The surface this binder covered, on a DUF3226 domain-containing protein from Klebsiella, was a largely hydrophobic stretch where a helix lies against a sheet, bordered by charged side chains and loops.

Target: MGDPLMEEKKLDEVVITKEKVIFVEGMDEVNFFYALLKKMEMGDGYQVIDYKGKSRMSDFISMMSKTESFNENAISVAVIRDADNNYDFVAEEIKDALKRIFNVINLEHGVMKSEKDINIGFYIMPGLK

Starting binder, a 63-residue minibinder: SSAEALRFVIETARPLLLILNGEPPDEVDERIREAFKKADDEELKFILRFAERMIEKEERKAQ

The two are predicted to dock like this:
Amino acid sequence: MGDPLMEEKKLDEVVITKEKVIFVEGMDEVNFFYALLKKMEMGDGYQVIDYKGKSRMSDFISMMSKTESFNENAISVAVIRDADNNYDFVAEEIKDALKRIFNVINLEHGVMKSEKDINIGFYIMPGLK
Amino acid sequence: SSAEALRFVIETARPLLLILNGEPPDEVDERIREAFKKADDEELKFILRFAERMIEKEERKAQ
């Protein structure tokens, strides 16, 4: 009898097919960012990926960064988080993760930084008013 | 409010273009201005409804 768990494992594996990757916290954000990209006429070079919650962000992005498809296709990465009423904590969590995963340092909110053939940045919604 | 939602959308779009495309800031600002020029656009209304929900969700988390 076939093993349904093997099929679930395949469904959980995300394949990177685009050059510009946007990691977001949940499906509402996925829908929002695709609509925004369409409105801005950004073309088909973007892929919005749900890392399935703030607690999974670092591990998920780390796993994705090691995949063949990511290393073959991605040239720009944006990581998007909600502030969760603690902007400074969220910003440090993202910066620590991106330092470990991509070896980038001194990232600034909303500012791109190029490191070893990849552009990296992060943004925290709603942008700290 | 609709003004709050539009500001949220614009402030979110700007870093996407800066981070993902590496576009010059002046070109990014112009692209955003042109994309959101017509406030009664059905695509814009759809985006604004999502933005309002996200603002409300974040405000509840901040409580």

The binder's first helix lay across target I22, F33, A78 and Y123. Its second passed target K39, M40 and M42, and its third ran over target F32 toward the acidic pair D82 and D84. All structures and binding outcomes here were computed, and none was measured. Every change was made to the binder, and each variant was compared with the incumbent, the best design up to that point.

The first variant combined L18K, R53Y and A62L, and was predicted to leave binding about the same. All three positions had only grazed the target. K18 now hydrogen-bonded to the backbone of target H109, Y53 hydrogen-bonded to target D28, and L62 rested on target N85. Binder I19 and L20 lost some packing, which may have offset these gains.

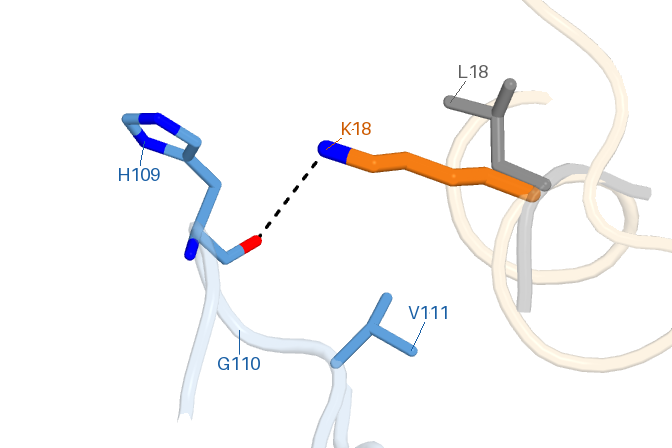
L18K beside target H109, G110 and V111, with the old side chain gray, the new one orange and target residues blue. Each close-up shows one of several predicted models, with close polar atoms joined by dashes; the text goes by what most predictions agree on, which may be fewer bonds.

F8R made little difference to predicted binding. In helix 1, the phenylalanine had packed against target F32, M125 and P126. Arginine kept only P126 but added a hydrogen bond to its backbone, apparently an even trade.

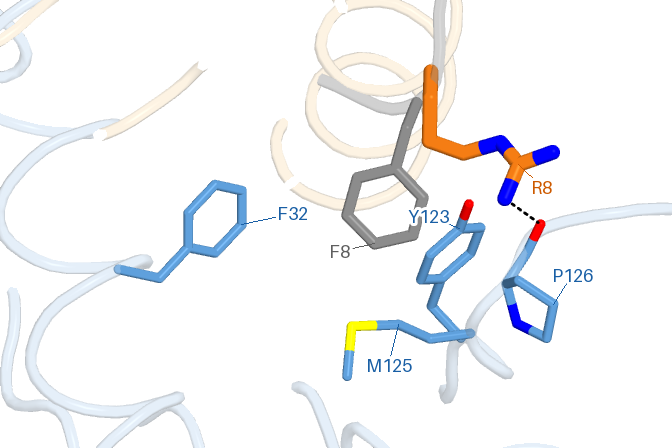
F8R with target F32, Y123, M125 and P126.

With A62N, predicted binding again held level. The alanine, near the binder's C-terminus, had just brushed target N85, and asparagine found no lasting partner.

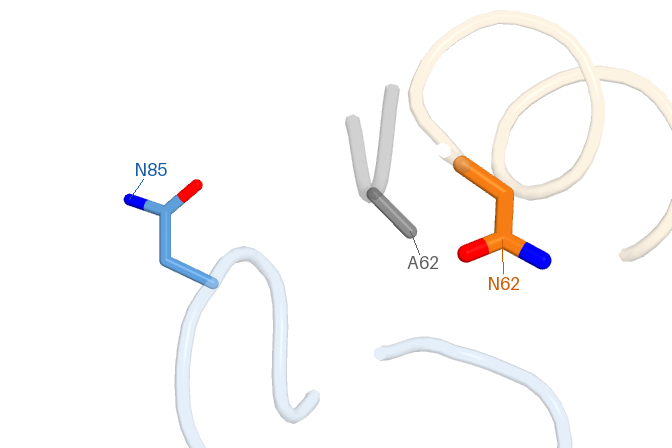
A62N next to target N85.

M54V, in helix 3, was predicted to neither boost nor diminish binding. Methionine had reached target F32 and M125, whereas the shorter valine only skimmed target D82. That packing seemed dispensable.

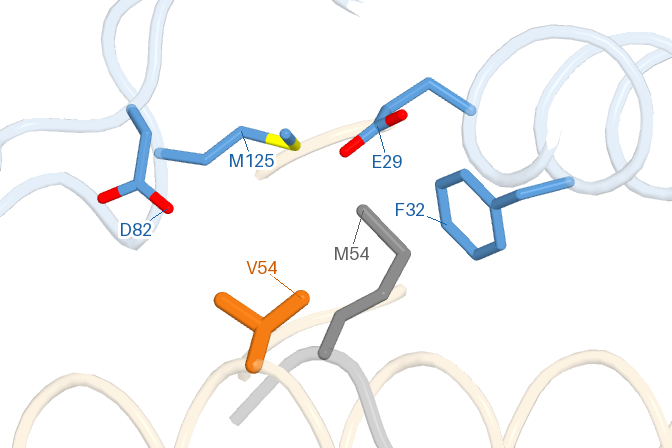
M54V among target E29, F32, D82 and M125.

Together, L16W, I47W and M54V were predicted to diminish binding sharply. Binder L16 had sat against target I22 and F33; tryptophan exchanged I22 for I80, and neighboring binder I19 lost target A78 and F122. W47 kept target F32 and K39 but swapped A35 for L36, while V54 made no stable contact. Since M54V alone had been tolerated, the bulk of one or both tryptophans was the likelier cause.

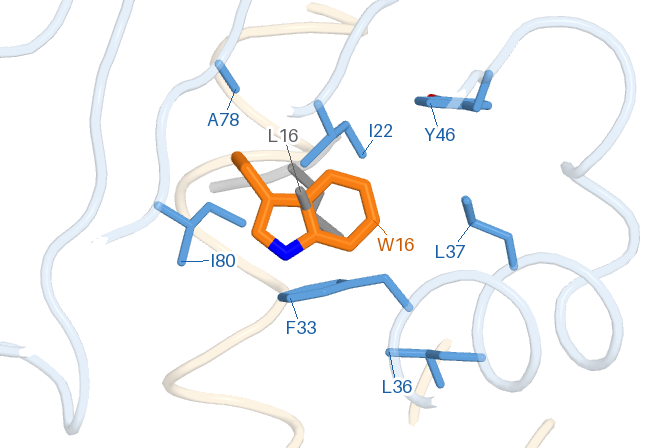
L16W with target I22, F33, L36 and I80.

A large drop in predicted binding followed I32K. This helix 2 isoleucine had hardly met target M40, and lysine actually packed against it, but binder L17 lost M40 and binder I19 lost target G110 and M112. The contacts did not readily explain so large an effect; perhaps the isoleucine supported the binder's own core.

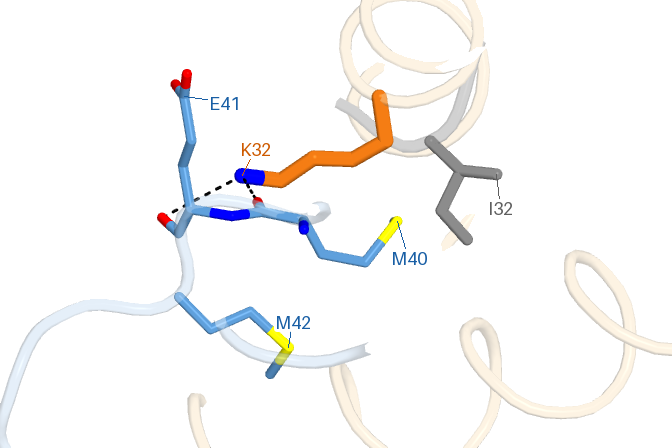
I32K near target M40, E41 and M42.

L16K was also predicted to diminish binding severely. Leucine had lain on target I22 and F33, and with lysine the binder could not be placed reliably. Burying a charge among nonpolar side chains is costly, which probably accounted for this.

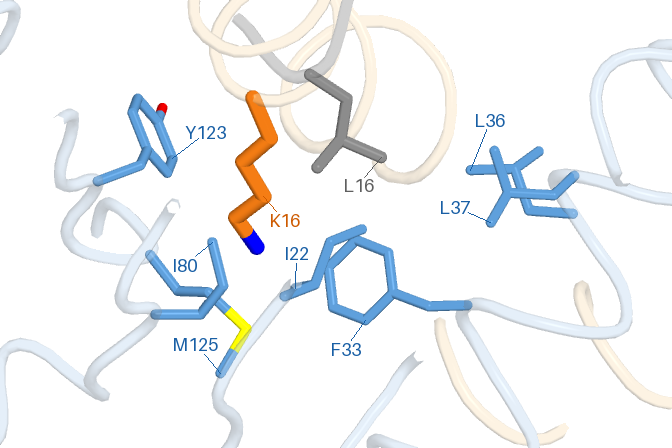
L16K with target I22, F33, L37 and I80.

Shortening an acid in helix 3, E58D, left predicted binding essentially unchanged. Glutamate had sat near the like charges of target D82 and D84, hydrogen-bonding to the D84 backbone and touching P126. Aspartate gave up those two contacts and packed on target G127, but remained close to D82.

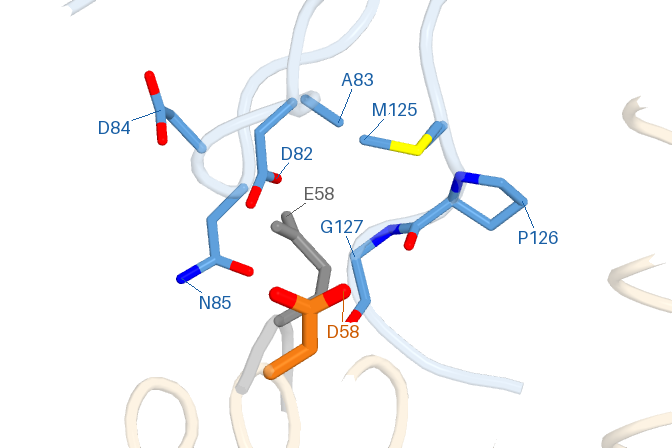
E58D beside target D82, D84, P126 and G127.

P15G was predicted to boost binding, and this variant became the incumbent. Proline had packed on target Y123, which glycine scarcely reached, so the contacts offered no explanation. Proline lacks the backbone NH needed for helical hydrogen bonding, and removing it may have let helix 1 settle more comfortably.

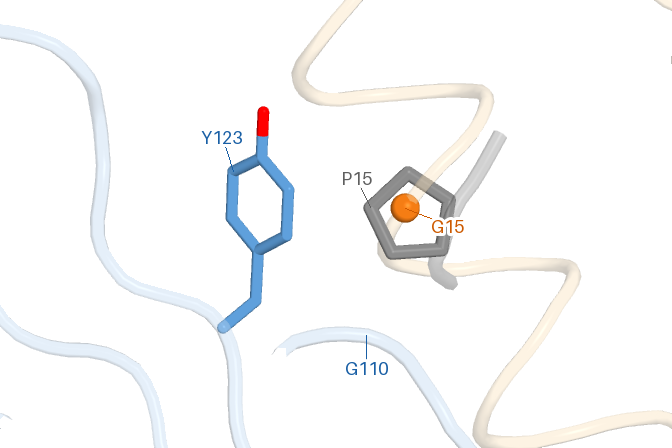
P15G with target G110 and Y123.

On that background, A35S, I47V and I55V were predicted to diminish binding. S35 kept alanine's contacts with target K39 and M40. V47 exchanged target K39 for F32, V55 no longer reached target L128, and binder E11 lost its backbone hydrogen bond to target Y123. Trimming two isoleucines may have loosened the fit, though no change was tested separately.

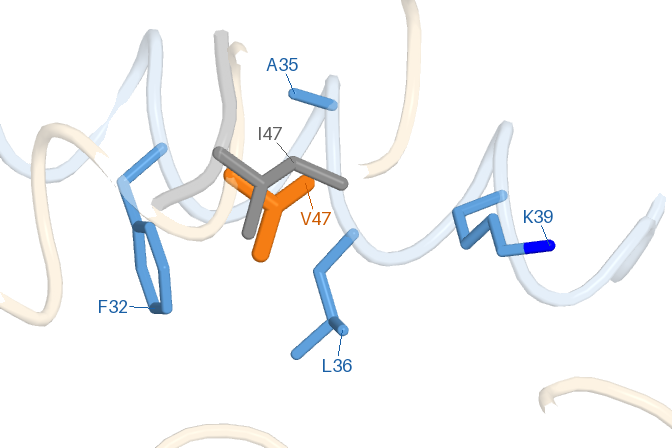
I47V against target F32, A35, L36 and K39.

Predicted binding fell with L16A. Alanine lost target I22 and only grazed F33 and I80, while binder T12 slipped off target Y123. The small side chain presumably left a hollow unfilled, a milder penalty than lysine had brought.

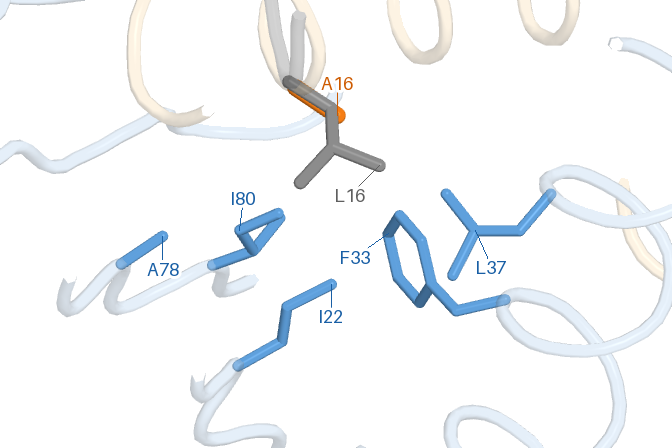
L16A with target I22, F33, A78 and I80.

The combination of L17Q, L20K and E58T was predicted to diminish binding greatly. Binder L20 had nestled among target I22, Y46, S76, V77 and A78, with a backbone hydrogen bond to S76; lysine abandoned all of this for target M42. Q17 kept M42 but lost M40. T58 removed the like-charge pairing with target D82 and D84, but any relief was probably outweighed by making two well-packed leucines polar.

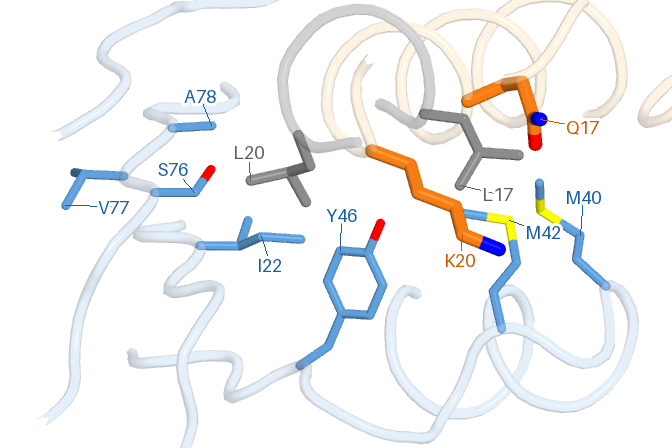
L20K and L17Q with target I22, M40, M42, Y46 and S76.

E11R, L44Y and E58D together were predicted to boost binding, and all three passed into the new incumbent. R11 retained the backbone hydrogen bond to target Y123. Y44 packed against target K39, which leucine had only brushed, and binder D41 joined it there. D58 touched target G127 but stayed near D82 and D84. An aromatic ring suits lysine's long side chain, and E58D alone had earlier been neutral, but the gain could not be assigned to any one change.

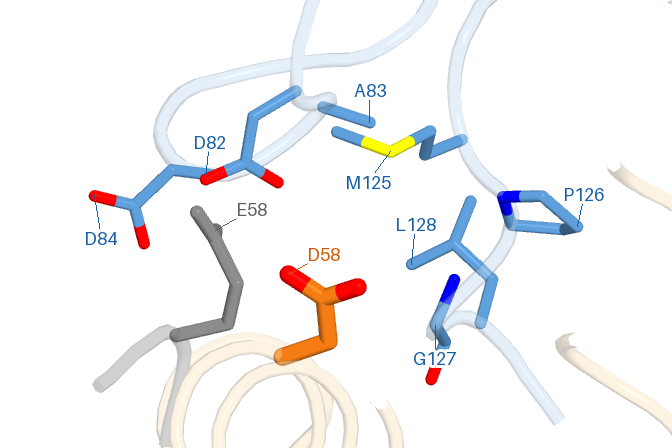
E58D with target D82, D84, G127 and L128.

For T12K, L16W and L20M, the prediction was sharply diminished binding. The original residues had formed a continuous face of helix 1, with T12 on target F33, Y123 and M125, L16 on I22 and F33, and L20 against the sheet. No trustworthy bound arrangement emerged, so new contacts could not be read; added charge and bulk were plausible causes.

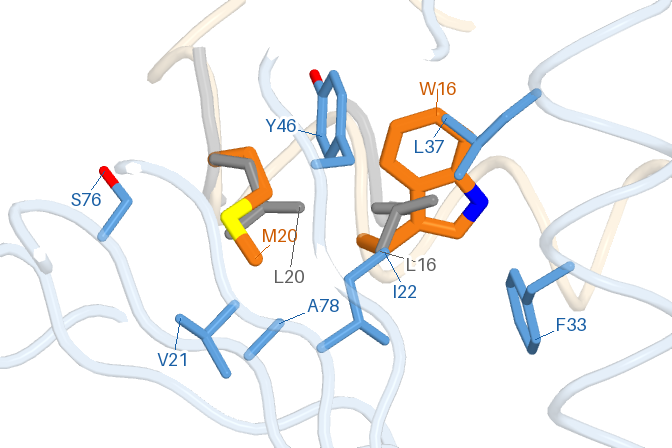
L20M and L16W with target I22, F33, Y46 and A78.

F8Y, R31Y and K61Q were predicted to diminish binding. Y8 kept target M125 and added P126, while position 61 remained marginal. Y31 moved from target M42 to M40, hydrogen-bonding to its backbone, and binder A35 lost both its packing on M40 and its hydrogen bond to target K39. The new ring may have displaced helix 2.

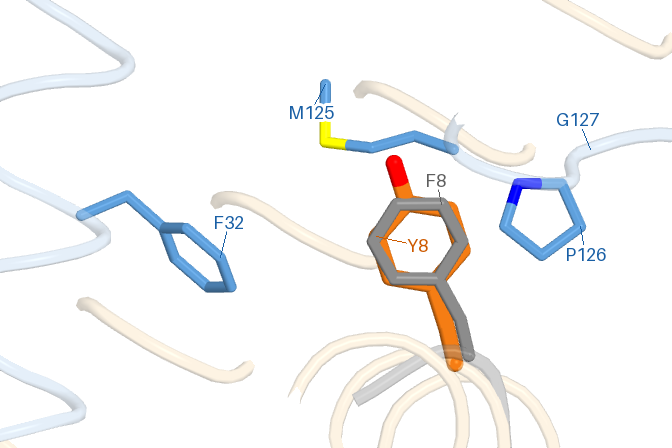
F8Y beside target F32, M125 and P126.

N21D had no appreciable effect on predicted binding. At the end of helix 1, asparagine had hydrogen-bonded to target K20 and Y46. Aspartate kept the Y46 bond and formed a salt bridge with K20, so either polar side chain seemed adequate.

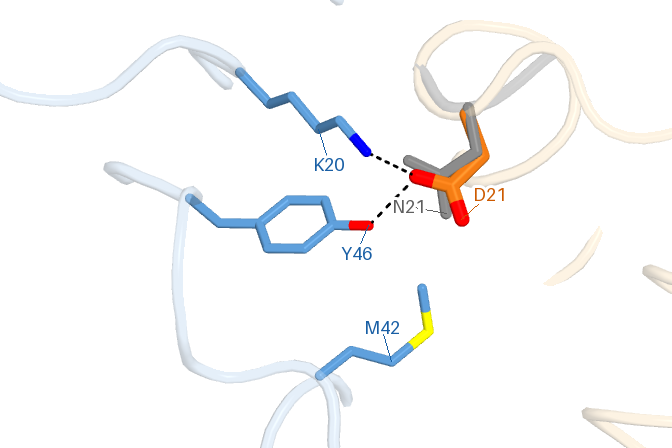
N21D with target K20, M42 and Y46.

Combining F36L, F46W and I47T was predicted to diminish binding. Binder F36 had packed on target L36 and K39, but leucine barely reached K39, and T47 lost both of those residues. W46 shifted from target A35 toward D28 and F32. Binder A35 also lost its hydrogen bond to K39, suggesting a looser hold on the target helix.

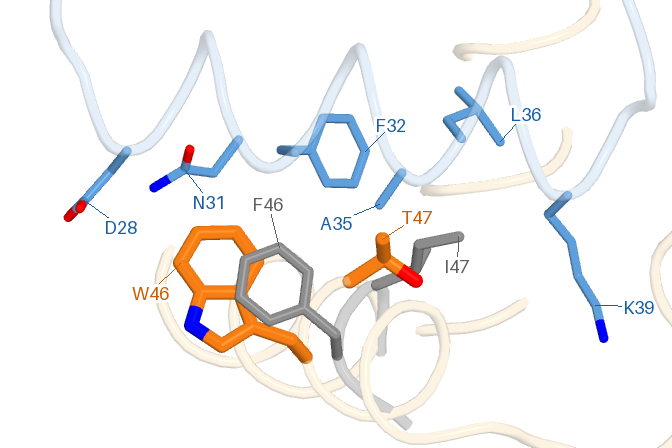
I47T and F46W along target D28, N31, F32, A35 and K39.

Predicted binding was likewise diminished by E4Q, R11T and F36L. Position 4 stayed clear of the target, and T11 preserved the backbone hydrogen bond to target Y123. Leucine at 36 lost the phenylalanine's packing, and binder A35 and D41 let go of target K39. F36L was a reasonable suspect, having appeared in two weakened variants, but it was never tested alone.

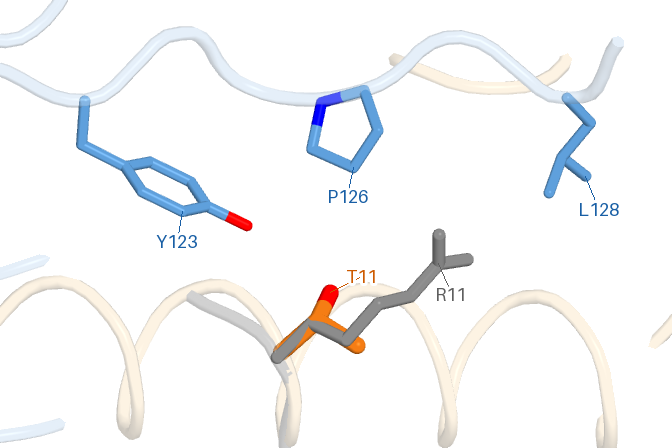
R11T near target Y123, P126 and L128.

The best design overall carried E11R, P15G, L44Y and E58D. It was predicted to bind far better than the start, with a confidently modelled interface.

Final binder: SSAEALRFVIRTARGLLLILNGEPPDEVDERIREAFKKADDEEYKFILRFAERMIEKDERKAQ

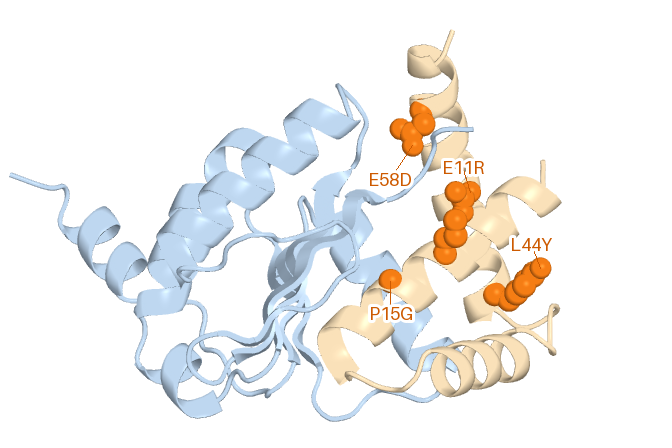
The whole final complex, with the target pale blue, the binder pale orange and side chains that differ from the start as orange spheres.

For this target, the predictions favored a well-fitted, mostly nonpolar face on helix 1. The clearest case was leucine at binder position 16, against target I22 and F33: alanine and lysine each diminished predicted binding, as did both combinations containing tryptophan. Grouped changes also pointed to keeping binder T12 on target F33 and Y123, L17 on the two target methionines M40 and M42, and L20 against the sheet. Glycine was preferred to proline at binder position 15, and either asparagine or aspartate at 21 could meet target K20 and Y46.

The predictions also favored surrounding target L36 and K39 with substantial side chains, namely binder F36, Y44 and I47, while retaining the backbone hydrogen bond from binder A35, although this evidence came from combinations. Binder positions 8, 54, 58 and 62 tolerated the single changes tried. The things to avoid were lysine at binder 16 or 32 and, less certainly, charge or extra bulk elsewhere on the buried face of helix 1 and smaller side chains around target K39.